Scientist: The target is a Bet v I/Major latex protein domain-containing protein from Caryophyllales.

Target sequence: MAKLQRVEGEIELKCQADKYFDVWAQKIYTVKKMCPDKVQKIVLNEGDWNKVGGVVDVCYAINKVGENASLKARMNEIDEKAMSIRYSYHDGFVMEKYYKSFTSKVQAIPKGKGCTVKWSFEYEKIQEEAPDANVYVDFMLDMSKDMDAHLCAA

Starting minibinder: GLDDIPAGPGSLYSPEEQVVIQRQYNDYHNALADRQSDVRDRLLAAKGAGDRAAVARLSAERARLDREQDRVIAAMLVFDAN

Here is the predicted structure of the unmutated complex.
């Protein structure tokens, strides 16, 4: 029986929730400019940047392990009122080696003049020795810190 | 080039025109990103080979592509603003 596992984390940001959410929902093509050391390439593969079913190819750098890290991200759900998006991930070394299913959710929640951003990942390991996805939560929270600096300076 | 894509907010155009213009921006952005990736790979190889002339040329090309990316993203943001 496959076990679905979940990891999550959150970070408080100074930018407004709708500004953070809008990057993922409408303007994901701007992420490379905000986070150039973490995201090396984002291109639209299928559909649209801002609609369910859209697929982007992403090249990213985690921990500088010296391998090309890439995958496809499909927008599966968008909830504009909750300011949340769900993605599924496809292709790439991580999907071939570690996870037979890999999905995420981001949500931006207003808090005072800023927001709380939550990232979670759900995954099914190909085998028990595969690592937990905590490194991906940490990566997204670090990216969110970079994004916050950019969104506040704008 | 970017100058061939109709400028300004998307609301200036009919729904049919907006579909075409959106595709033009997507295609241009994707082509630029692919070229940026190619230049990045070539620059790494030139540095590894100690080819100082290629490093200088590729660094200048990388800077030029970076400025072009800023231009296309700015235009996409204007088009998407409404």
């Amino acid at each position: 029986m496959a076990k679905l596992q979940r990891v999550e984390g959150e970070i408080e940001l100074k930018c407004q929730a709708d500004k953070y959410f809008d990057v993922w929902a409408q303007k994901i093509y701007t992420v490379k400019k905000m986070c150039p050391d973490k995201v090396q390439k984002i291109v639209l593969n299928e559909g649209d940047w801002n609609k369910v079913g859209g697929v982007v190819d992403v090249c990213y750098a985690i921990n500088k392990v010296g391998e090309n890290a890439s995958l496809k991200a499909r927008m599966n759900e968008i909830d504009e009122k909750a300011m949340s998006i769900r993605y599924s991930y496809h292709d790439g070394f991580v999907m071939e080696k570690y996870y037979k299913s890999f999905t995420s959710k981001v949500q931006a929640i207003p808090k005072g003049k800023g927001c709380t951003v939550k990232w979670s990942f759900e995954y099914e390991k190909i085998q028990e020795e595969a690592p937990d996805a905590n490194v991906y939560v940490d990566f997204m929270l670090d990216m969110s810190k970079d994004m916050d600096a950019h969104l506040c300076a704008a | 080039g970017l100058d061939d894509i109709p400028a300004g907010p998307g609301s200036l155009y009919s729904p049919e025109e907006q579909v075409v213009i959106q595709r033009q921006y997507n295609d241009y952005h994707n082509a630029l990103a692919d070229r940026q990736s190619d230049v990045r790979d070539r620059l790494l190889a030139a540095k590894g080979a100690g080819d100082r002339a290629a490093v200088a040329r590729l660094s200048a090309e990388r800077a030029r592509l970076d400025r072009e990316q800023d231009r296309v993203i700015a235009a996409m943001l204007v088009f998407d603003a409404n």

Colleague: The structures and binding outcomes here are all predictions, with no measurements behind them.

Scientist: With the starting design as the reference, what do N30Y, D70Q, I73Q and M76A do?

Colleague: The predicted effect is strongly negative. In the reference, binder Asn30 rests on target Val43 and hydrogen-bonds to the backbone of target Leu44. On the second helix, Asp70 forms a salt bridge with target Lys33, while binder Ile73 and Met76 cover target Tyr29. The variant has no reliable placement, and no single edit can be blamed.

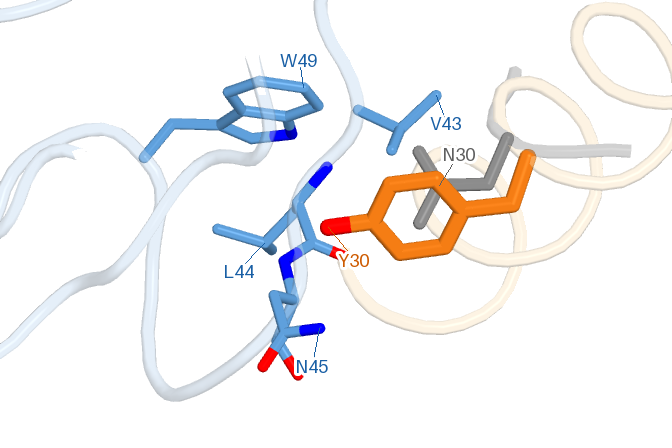
N30Y overlaid on the reference pose, with the old side chain gray, the new one orange, and target Val43, Leu44, Asn45 and Trp49 blue. Here and below, any dashes link polar atoms that lie close in one sampled model; the text goes by what most predictions agree on, which may be fewer bonds.

Scientist: What about N26H, A33L and R40L?

Colleague: Again the predicted effect is large and negative. Binder Asn26 originally lies against target Leu44 and Trp49, hydrogen-bonding to the latter. Binder Ala33 and Arg40 only graze target Val43 and Gln40, respectively. A lost bond or crowding could matter, but the new pose is too uncertain to tell.

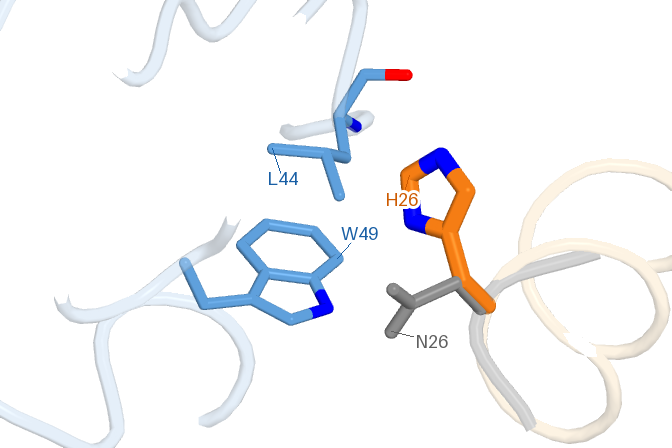
N26H overlaid on the reference pose beside target Leu44 and Trp49.

Scientist: And R40F alone?

Colleague: Its predicted effect is negative. Either side chain just brushes target Gln40. Elsewhere, target Trp49 loses packing from binder Asn26 and gains it from binder Met76, which does not clearly explain the decline.

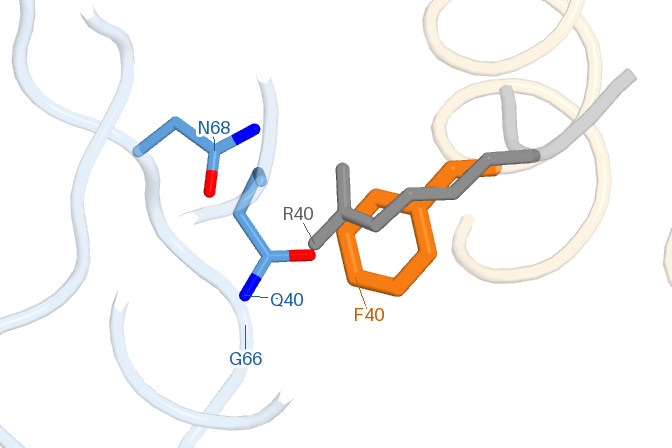
R40F near target Gln40, Gly66 and Asn68.

Scientist: How does L77A fare on the second helix?

Colleague: It has a negative predicted effect. Binder Leu77 sits against target Lys27, and with alanine the binder's placement becomes doubtful. A methyl group is probably too short to keep that contact.

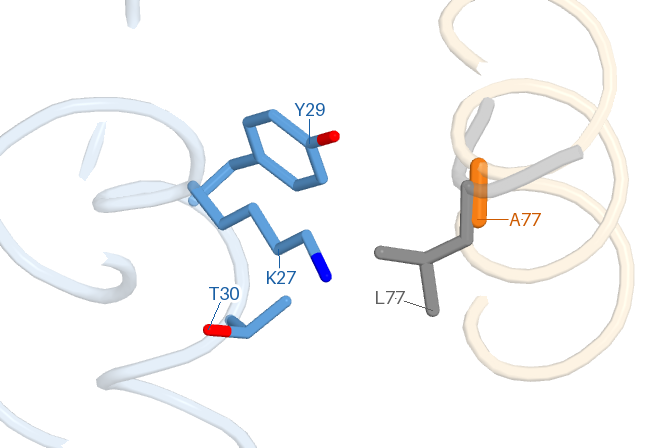
L77A with target Lys27, Tyr29 and Thr30.

Scientist: What happens with N30D on the first helix?

Colleague: The predicted effect is sharply negative, with no dependable pose. Asparagine's amide can donate a hydrogen bond, whereas charged aspartate can only accept, so the link to the backbone of target Leu44 may need a donor. Burying charge against target Val43 could also be costly.

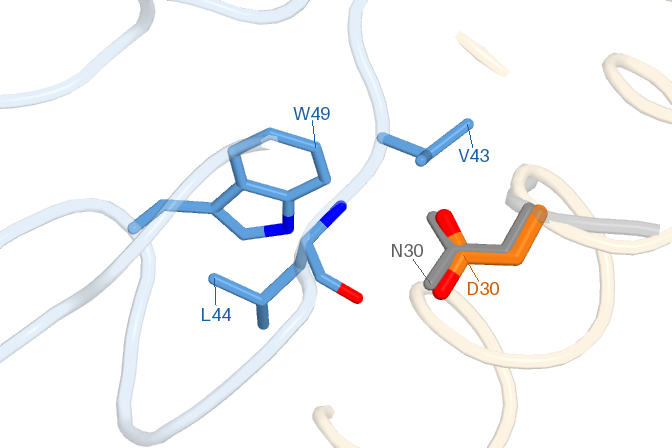
N30D superimposed on the reference pose by target Val43, Leu44 and Trp49.

Scientist: And the opposite exchange, D70N?

Colleague: That also has a large negative predicted effect and leaves the pose unresolved. Asparagine keeps roughly the shape of binder Asp70 but drops its charge, suggesting that the salt bridge to target Lys33 matters.

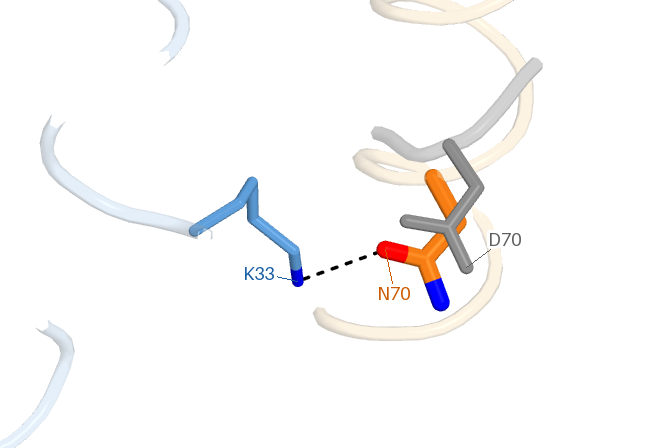
D70N beside target Lys33.

Scientist: What does S37W do?

Colleague: The predicted effect is strongly positive, and this variant replaces the starting design as the reference. On the first helix, Ser37 hardly reaches target Lys41, while tryptophan spreads across target Gln40, Lys41, Cys59 and Asn68. Its broad ring plausibly covers strand and loop surface that serine leaves open, outweighing the packing lost between binder Asn26 and target Trp49.

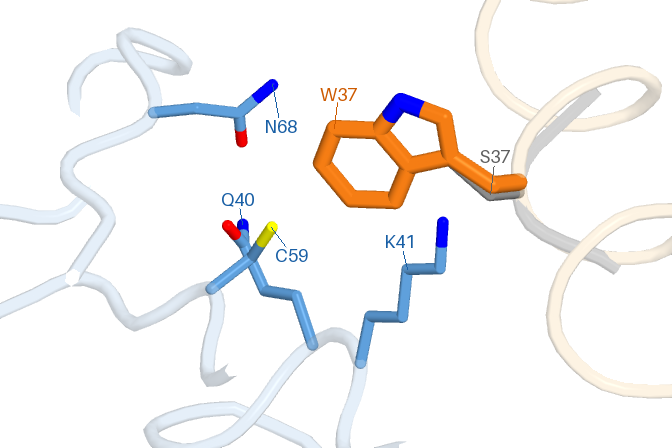
S37W among target Gln40, Lys41, Cys59 and Asn68.

Scientist: The next step combines Q22I, N26D, D34E and L77P. What follows?

Colleague: A strongly negative predicted effect, without a trustworthy pose. In this reference, binder Leu77 contacts target Lys27, Tyr29 and Thr30. Proline could remove that packing and distort the helix, although the accompanying edits, near target Asp48, Trp49 and Lys41, may contribute.

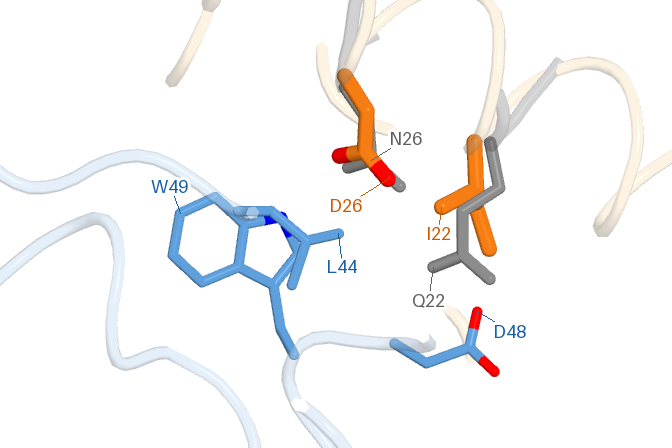
N26D and Q22I overlaid on the reference pose near target Leu44, Asp48 and Trp49.

Scientist: What about N26D with A31R, D41K and Q69F?

Colleague: The predicted effect is positive, so all four join the reference. Binder Asp26 preserves the contact with target Leu44 and the hydrogen bond to target Trp49, whose ring NH can donate to aspartate. Binder Arg31 and Lys41 make no lasting target contact. Binder Phe69 gives up glutamine's packing against target Lys33 and skims target Tyr29 and Lys32. Meanwhile, binder Gln36 gains a hydrogen bond to target Lys32, and binder Arg40 settles against target Gln40. The benefit cannot be assigned to one edit.

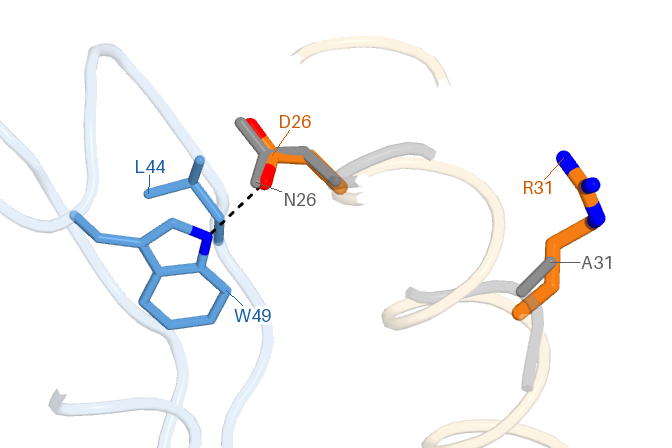
N26D and A31R with target Leu44 and Trp49.

Scientist: How do D26L, D34E and R40H compare?

Colleague: Together their predicted effect is negative. Binder Leu26 lies against target Leu44 and Trp49, but its side chain cannot hydrogen-bond. Binder Glu34 retains aspartate's salt bridge to target Lys41, while binder His40 only grazes target Gln40 and Asn68. The missing bond and looser packing are both plausible causes.

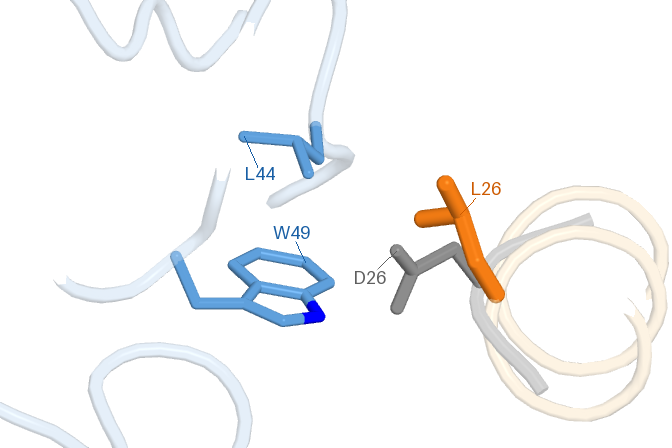
D26L beside target Leu44 and Trp49.

Scientist: And D26K, A33G and L77F?

Colleague: The predicted effect is heavily negative, and the binder cannot be placed reliably. Lysine cannot accept a hydrogen bond from target Trp49, glycine tends to loosen helices, and phenylalanine may fit poorly by target Lys27, Tyr29 and Thr30. Any of these could be responsible.

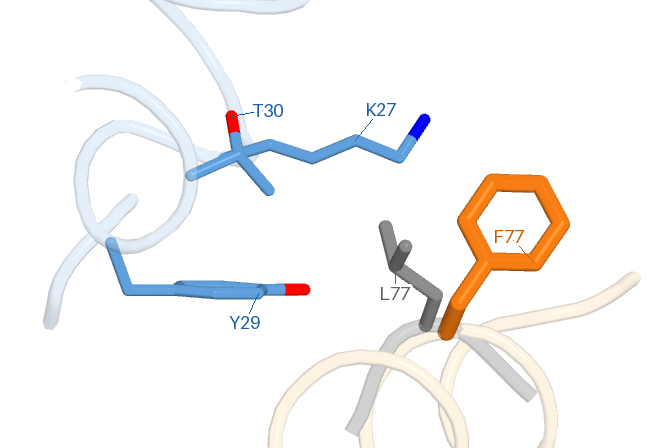
L77F superimposed on the reference pose with target Lys27, Tyr29 and Thr30.

Scientist: What does H29L do by itself?

Colleague: It has a large negative predicted effect. Like binder His29, leucine contacts target Tyr29 and Trp49, but binder Leu77 loses its packing against target Tyr29 and Thr30. Histidine's flat, polar ring may fit these aromatics in a way that also helps seat the second helix.

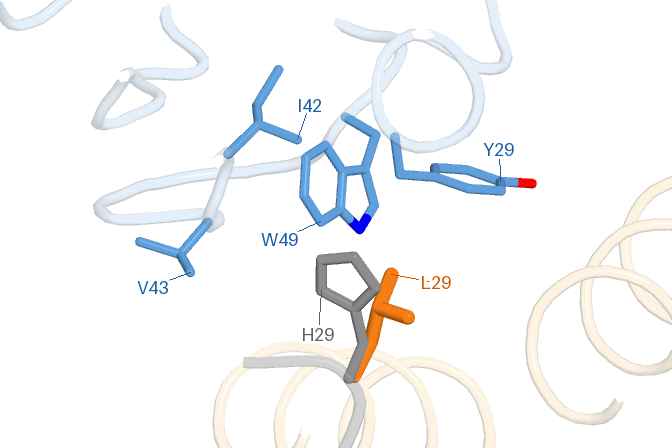
H29L among target Tyr29, Ile42, Val43 and Trp49.

Scientist: And D34Y?

Colleague: The predicted effect is about neutral, so the reference stays. Tyrosine trades the salt bridge to target Lys41 for packing against that lysine and target Val43, which may roughly compensate.

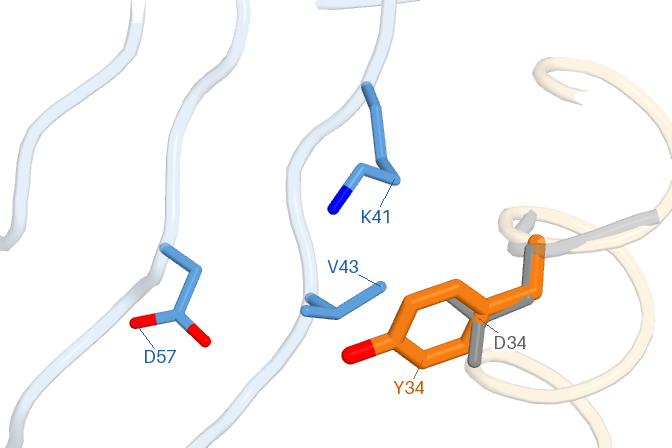
D34Y near target Lys41, Val43 and Asp57.

Scientist: What comes of H29N, N30E and I73N?

Colleague: This step's predicted effect is strongly negative, with no clear pose. It removes the ring beside target Trp49, replaces the amide bonded to target Leu44 with a longer acid, and puts a polar group where isoleucine meets target Tyr29. Their separate costs are unknown.

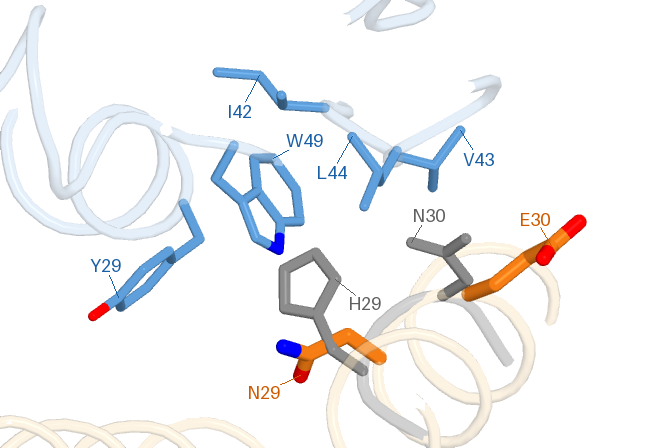
N30E and H29N overlaid on the reference pose by target Tyr29, Ile42, Val43, Leu44 and Trp49.

Scientist: What about A33I, R40V, D70E and M76F?

Colleague: The predicted effect is negative by a wide margin, and the placement is uncertain. Binder Ala33 lightly touches target Lys41, Ile42 and Val43, so isoleucine might crowd that strand. The other edits could disturb contacts with target Gln40, Lys33 and Tyr29, even though glutamate keeps aspartate's charge.

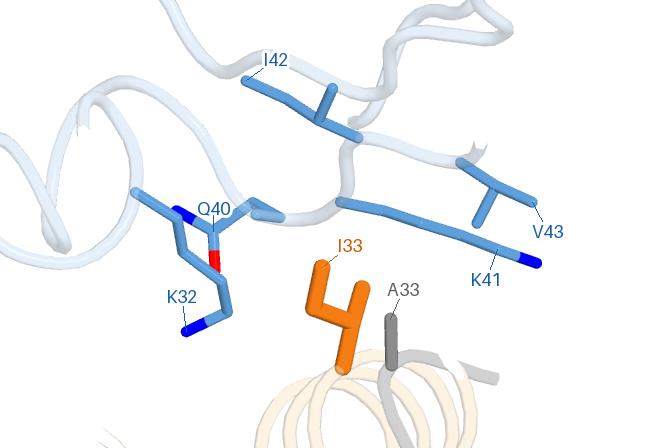
A33I with target Lys32, Gln40, Lys41, Ile42 and Val43.

Scientist: And S11G, Q22R and D34N?

Colleague: Their predicted effect is positive, and all three enter the reference. Binder position 11, in a loop, has no stable target contact either way, and binder Arg22 brushes target Trp49 as glutamine does. Binder Asn34 replaces the salt bridge to target Lys41 with a hydrogen bond. That charge appears dispensable, but the contacts do not explain the gain.

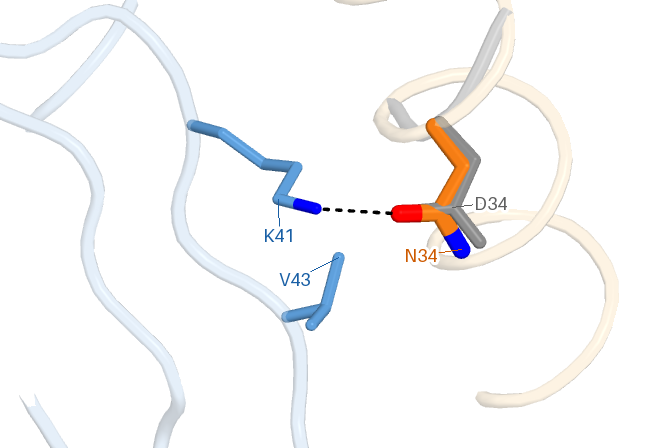
D34N beside target Lys41 and Val43.

Scientist: How do N30D, W37F, I73K and L77Q fare?

Colleague: The predicted effect is very negative, with no credible pose. N30D is already unfavorable alone in the starting design. Here it accompanies a smaller ring by target Cys59 and Asn68, and polar replacements for hydrophobic side chains at target Tyr29, which may add to the cost.

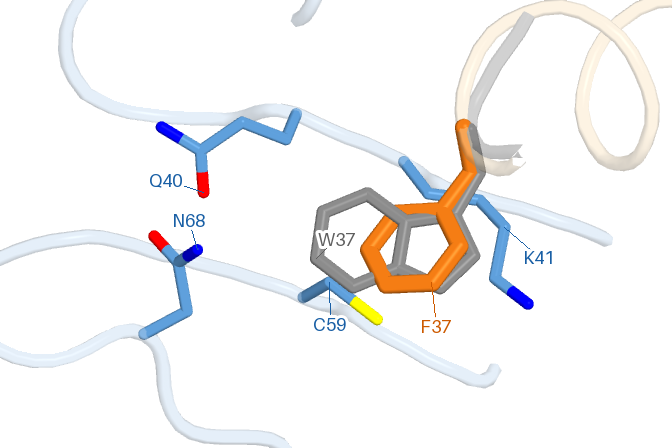
W37F overlaid on the reference pose with target Gln40, Lys41, Cys59 and Asn68.

Scientist: Which design is best overall?

Colleague: The one carrying S11G, Q22R, N26D, A31R, D34N, S37W, D41K and Q69F. Against the start, the predicted effect is strongly positive, and the interface is modelled with confidence.

Its sequence: GLDDIPAGPGGLYSPEEQVVIRRQYDDYHNRLANRQWDVRKRLLAAKGAGDRAAVARLSAERARLDREFDRVIAAMLVFDAN

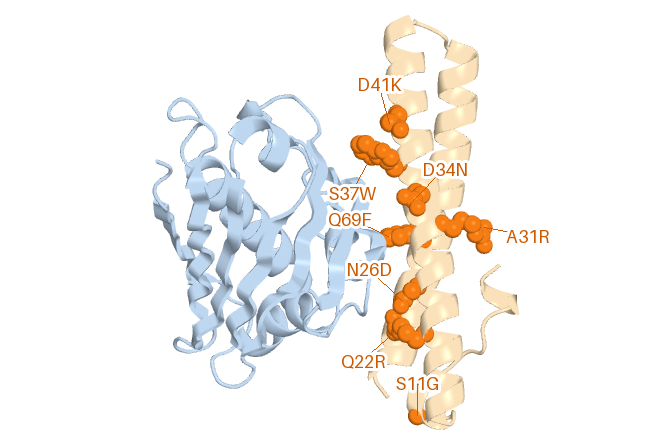
The final complex, with the target pale blue, the binder pale orange and side chains that differ from the start as orange spheres.

Scientist: So what does this target want from a binder?

Colleague: On the binder's first helix, the predictions favor a broad aromatic, Trp37, over target Gln40, Lys41, Cys59 and Asn68. They also favor binder Asn30's neutral amide at the backbone of target Leu44, and binder His29 against target Tyr29 and Trp49. A small hydrogen-bond acceptor seems to suit binder position 26, though no step isolates it. Binder Arg40 is worth keeping, and in the final design it contacts target Gln40 and hydrogen-bonds to target Asn68. Binder position 34 accepts an acid, an amide or tyrosine.

On the second helix, they favor Asp70's negative charge opposite target Lys33 and binder Leu77's hydrophobic reach toward target Lys27. Binder Ile73 and Met76 pack against target Tyr29 and binder Asp80 hydrogen-bonds to it, though none is edited alone. The clearest things to avoid in the binder are an acid at 30, loss of charge at 70 and leucine at 29, followed by alanine at 77 and phenylalanine at 40.